# A minibinder against a mycobacterial DUF3060 protein

The starting design, a 90-residue minibinder, paired two strands with its target and laid two helices against the adjoining loops. The target was a DUF3060 domain-containing protein from Mycobacterium sp. ITM-2017-0098.

Target sequence: MCNQGAVSVSGVDNTIEIQGSCATVTVSGIENIVTVDSAGTIRASGFDNQITYRSGTPEITESGTGNTVEQG

Starting binder: SAAPLSSKYRAIIPADAAAGSGGTYHVYGPGADANLFRSYRERILRAKREGDRRMLRYLRREIEELARKDPDNPPLSAENARELLALIDQ

Here is the predicted structure of the unmutated complex.
Amino acid sequence: MCNQGAVSVSGVDNTIEIQGSCATVTVSGIENIVTVDSAGTIRASGFDNQITYRSGTPEITESGTGNTVEQG
Amino acid sequence: SAAPLSSKYRAIIPADAAAGSGGTYHVYGPGADANLFRSYRERILRAKREGDRRMLRYLRREIEELARKDPDNPPLSAENARELLALIDQ
């Protein structure tokens, strides 16, 4: 999937693992936990979302409150 | 048996899940509309009590974006989005 595609996670209280290399991962909503292997761009908005990428140097954009984007 | 708070939606999006699609793959779990409505409503009411106009502007933008995502099946319905936006404007 991801194969340089785009994934958008939203909603509340989701736990999502995204396999492969995405062009863009967007996370919005509340209390989502998202893991991706790698991404070109990661956008986080909303509240209390936790995003982890395994490798790479994504361009990261964050807004809202309590969101974290970290390599793990 | 299910663990406490086990109603969370969990999914694995495999590397080849959206083959043949040129668009964005959307994930938001069951009951997203109601859950988003309840959570954003509480945040709107808190921002109004605190007089936090910057947060109200942010919440408006987020609600509009959520209702715009995945036009055929948005995570937040147009009806619920309209109610939240009206609440901001009260």

The binder's first strand formed backbone hydrogen bonds with target T15, E17 and Q19, and its second with target A6, S8 and S10. The helices covered target V12, I30 and F47. All structures were predicted, and each mutation's effect was judged by computation rather than measured. Every step modified the reference, the best design up to that point, and was compared with it.

## The second helix and second strand

The first step, E62D, shortened a second-helix glutamate that hydrogen-bonded to target S45 and the backbone of G46. The variant underperformed in silico. D62 lay against target F47 with neither bond, and binder Y58 lost its F47 packing and its hydrogen bonds to target G46 and S63. Aspartate was probably too short to support this polar network.

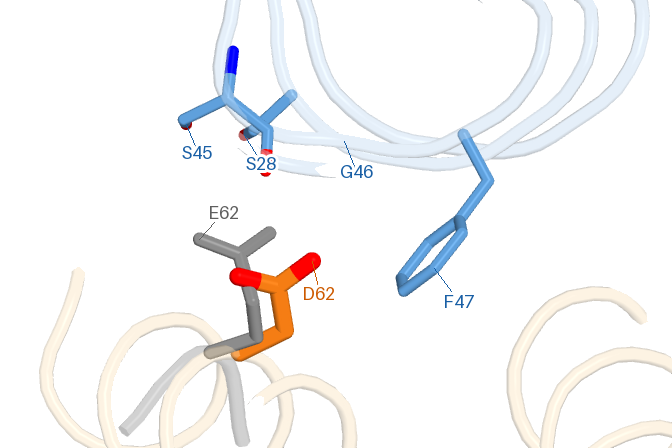
E62D near target S28, S45, G46 and F47, with the old side chain gray, the new one orange and target residues blue. The close-ups each come from a single predicted structure, whose polar contacts are dashed; the text goes by what most predictions agree on, which may be fewer bonds.

T24I replaced a threonine just before the second strand, resting on target A6, V7 and S8. Computed performance held level. Isoleucine still touched A6 and S8, suggesting that either β-branched residue served.

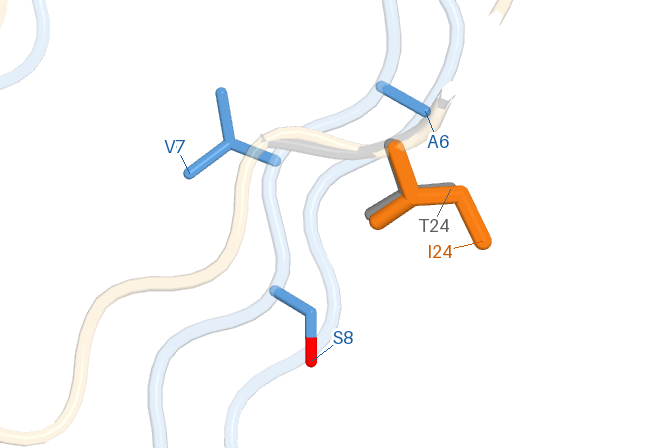
T24I beside target A6, V7 and S8.

H26D altered a second-strand histidine that only grazed target S8. This design underperformed the reference in silico. Aspartate grazed S8 too, so the contacts left the decline unexplained, although aspartate's poor strand propensity may have contributed.

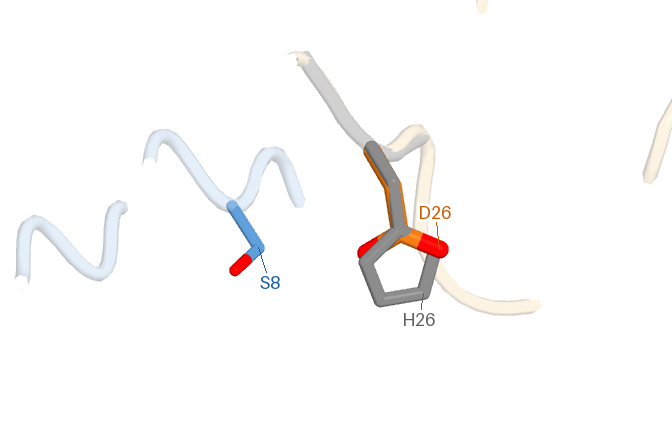
H26D next to target S8.

## The connecting loop and first helix

A18K + L36A changed a loop alanine touching target M1 and a first-helix leucine covering target G11 and V12. In silico, the pair underperformed by a wide margin. K18 and A36 only brushed M1 and V12, respectively, and binder Y28 lost its contacts with target S10 and N14. Removing leucine's hydrophobic cover was a plausible cause, but neither mutation was tested alone.

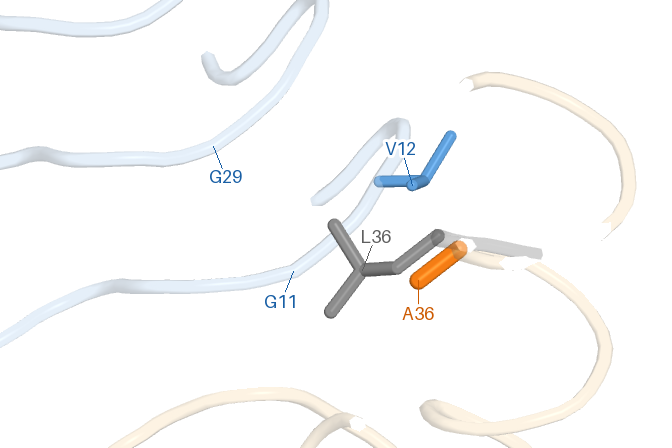
L36A with target G11, V12 and G29.

S21A affected a loop serine with no stable target contact. The prediction was essentially unchanged. Alanine also stayed clear of the target, which likely explained the indifference.

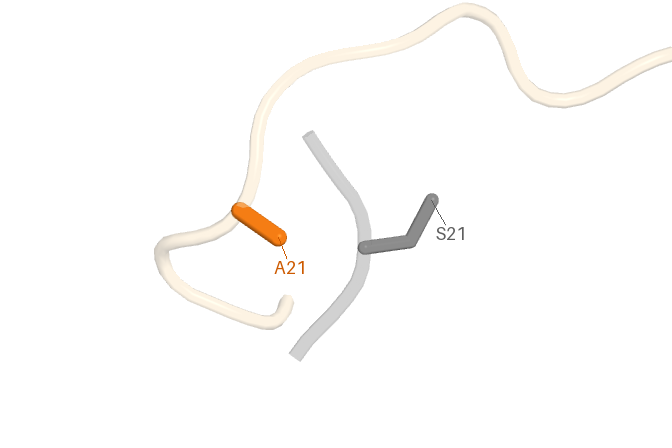
S21A, with no target residue near enough to draw.

S21A + S39K repeated that mutation and replaced a first-helix serine that scarcely reached target V12 and I30. The combination outperformed in silico and became the reference, carrying both mutations forward. K39 packed against V12 and I30 and formed a salt bridge with target E31. Since S21A alone had been neutral, lysine probably supplied the gain, its hydrocarbon stem covering the nonpolar residues while its charged tip met the acid.

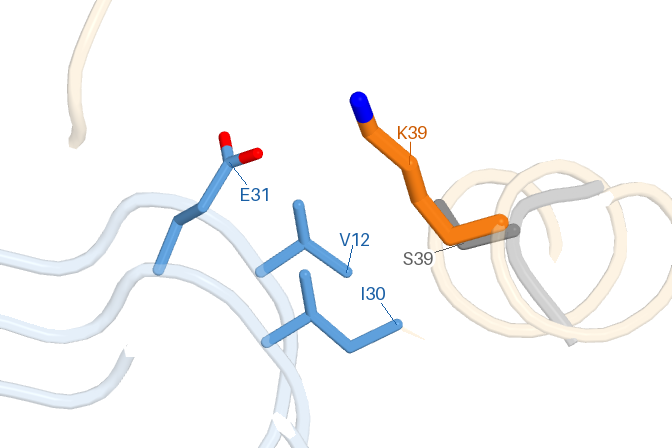
S39K with target V12, I30 and E31.

## The second helix and outlying loops

A15G + L66F changed a loop alanine that touched target M1 and Q19 and made a backbone bond with C2, along with a second-helix leucine skimming target S10 and S28. The result matched the reference in silico. G15 kept only faint contacts, while F66 packed on both serines and binder K69 lost its hydrogen bonds to target S8 and S28. Gains and losses may have cancelled.

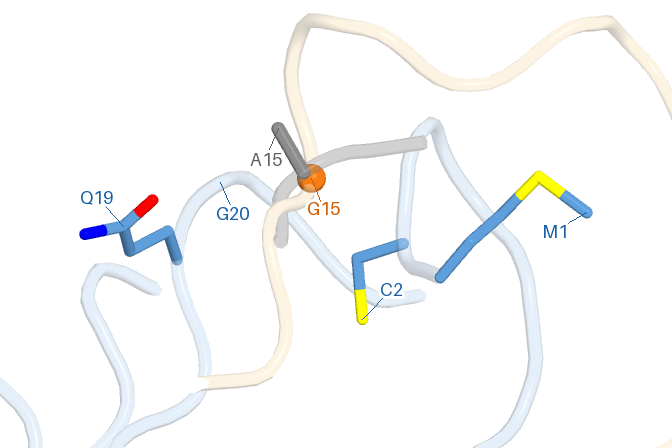
A15G near target M1, C2, Q19 and G20.

L59F enlarged a second-helix leucine lying against target F47. It underperformed in silico. F59 still packed on F47, so no lost contact accounted for the result; the ring may have been too bulky for a space shared with other helical side chains.

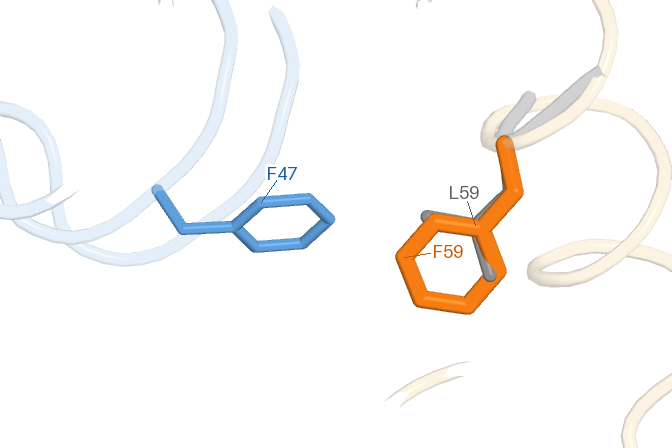
L59F against target F47.

L5A trimmed a leucine near the binder's N-terminus that had no persistent target contact. Modelled performance stayed about the same. Alanine made no such contact either, consistent with a position outside the interface.

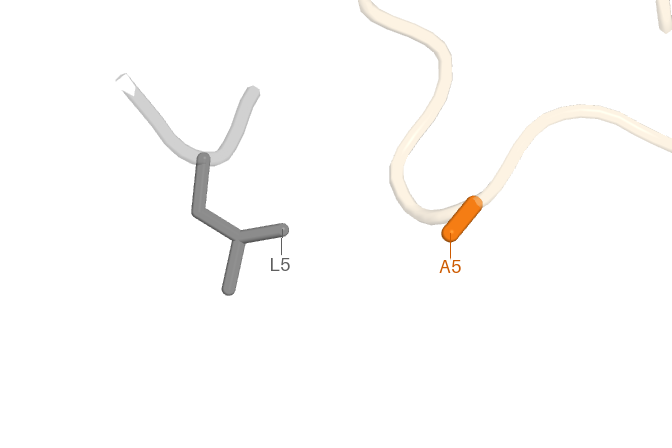
L5A, with the old binder overlaid on the new pose and no target residue close enough to show.

Y25F + L36M changed a strand tyrosine paired through its backbone with target A6 and S8, and the leucine over target G11 and V12. The design ran even with the reference in silico. F25 kept the pairing and touched target M1, while M36 preserved leucine's packing, although binder E62 and K69 each lost a hydrogen bond. Set beside the variant containing L36A, this suggested that position 36 needed hydrophobic bulk more than one exact shape.

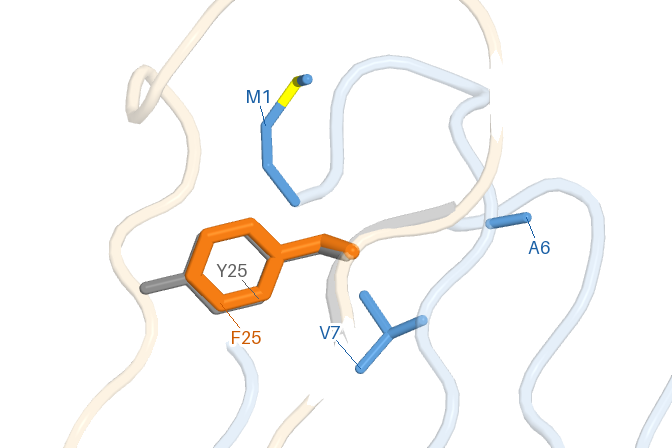
Y25F with target M1, A6 and V7.

K69M replaced the second-helix lysine that hydrogen-bonded to target S8 and S28. The variant outperformed in silico and was adopted as the reference. Methionine made only glancing contact with target S8, S10 and S28, so added packing did not explain the gain. Perhaps lysine's hydrogen bonds had not repaid the cost of partly burying a charge without an acidic partner.

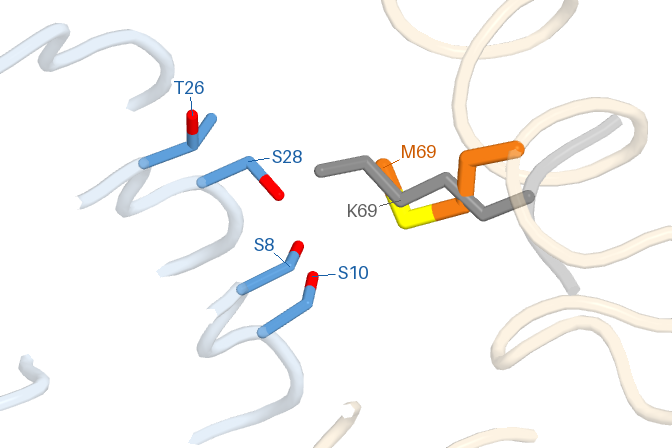
K69M near target S8, S10, T26 and S28.

A19N changed a loop alanine in faint contact with target N3. No clear computed difference followed. Asparagine brushed target M1 instead, apparently too peripheral a contact to matter.

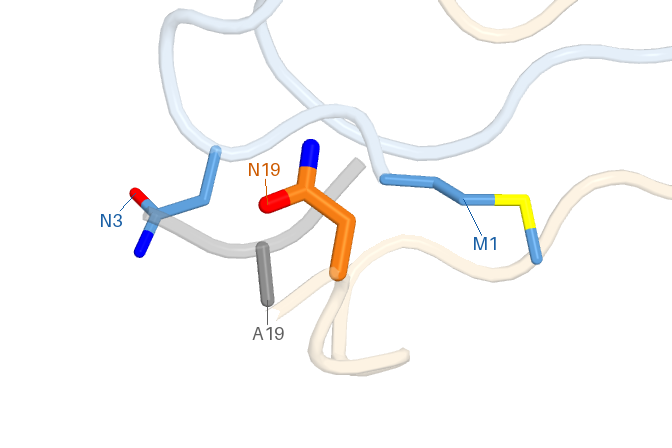
A19N beside target M1 and N3.

K8A + L66H replaced a loop lysine resting on target D13 and the leucine near target S10 and S28. The pair performed on a par with the reference in silico. A8 still touched D13 and H66 hydrogen-bonded to S10, but binder Y40 lost its packing on target F47, as did P75 on S10. The new bond may simply have offset those losses.

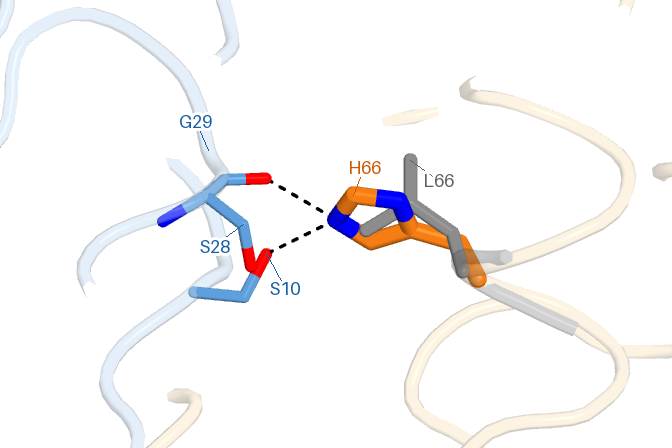
L66H with target S10, S28 and G29.

## Around target F47

A18S + L59I changed the loop alanine, by then lightly touching target C2, G5 and A6, and the leucine against target F47. The computed standing did not shift appreciably. S18 grazed target M1, and I59 retained the F47 packing. Together with L59F, this suggested that position 59 suited an aliphatic residue of about leucine's size.

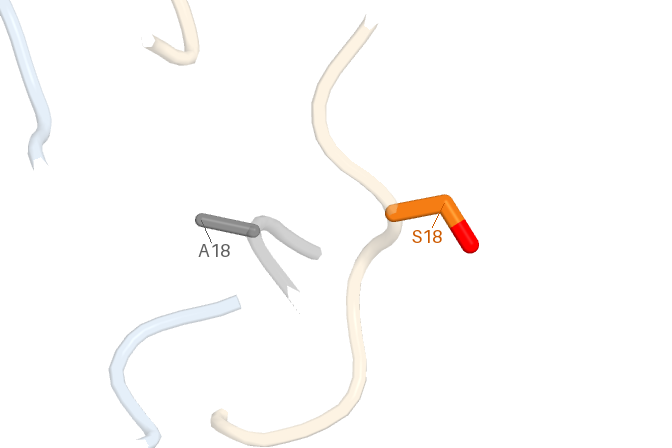
A18S, with the old binder superposed on the new pose and no target residue within drawing range.

R43L replaced a first-helix arginine that packed on target F47 and formed a salt bridge with D48. The variant kept pace with the reference in silico. Leucine gave up the bridge but still covered F47, implying that nonpolar contact could suffice here.

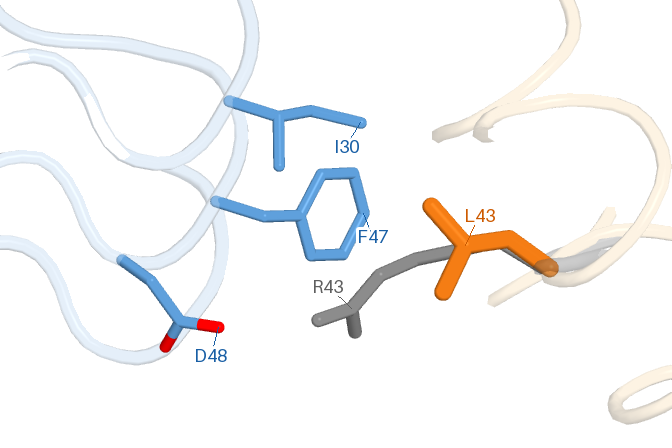
R43L with target I30, F47 and D48.

G29S + Y40F changed a binder loop glycine just within reach of target N14 and a first-helix tyrosine lying on target I30 and F47. This combination underperformed in silico. S29 hydrogen-bonded to N14 and F40 kept both packing partners, but binder Y28 lost its backbone bond to N14. Binder K39 left target I30, while R43 moved from F47 toward I30 and E31. Either a stiffer loop or the missing hydroxyl could have caused the rearrangement.

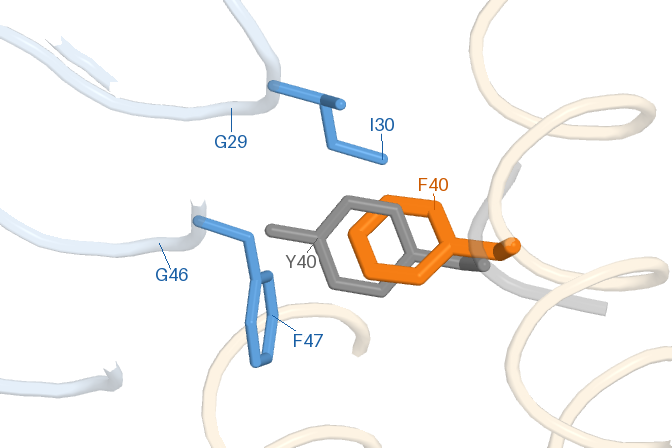
Y40F among target G29, I30, G46 and F47.

## What the target favored

The best design carried S21A + S39K + K69M. It far outperformed the starting design in silico, and its interface was predicted with confidence.

Final binder: SAAPLSSKYRAIIPADAAAGAGGTYHVYGPGADANLFRKYRERILRAKREGDRRMLRYLRREIEELARMDPDNPPLSAENARELLALIDQ

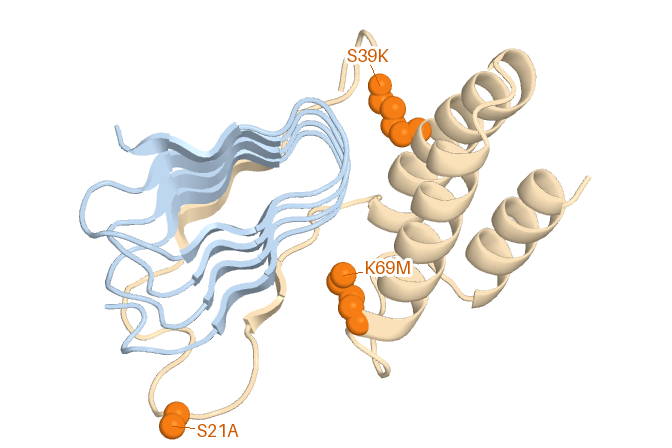
The final complex, with the target pale blue, the binder pale orange and side chains that differ from the start as orange spheres.

The predictions favored a binder that kept its backbone pairing through Y9, A11, I13, Y25 and V27, with Y9, I13 and V27 covering target I16. On the helices, they favored a sizeable hydrophobic residue at 36 over target G11 and V12, and lysine at 39 reaching across V12 and I30 to E31. Target F47 was enclosed by binder Y40, M55, Y58, leucine or isoleucine at 59, and arginine or leucine at 43. Glutamate at 62 supplied the reach to target S45 and G46, and uncharged methionine was preferred to lysine at 69.

The models disfavored aspartate at binder positions 26 and 62 and phenylalanine at 59, as well as A18K + L36A and G29S + Y40F as pairs. Changes at 5, 19, 21 and 24 made little difference, and new packing or hydrogen bonding at 66 brought no net predicted benefit in the combinations tried.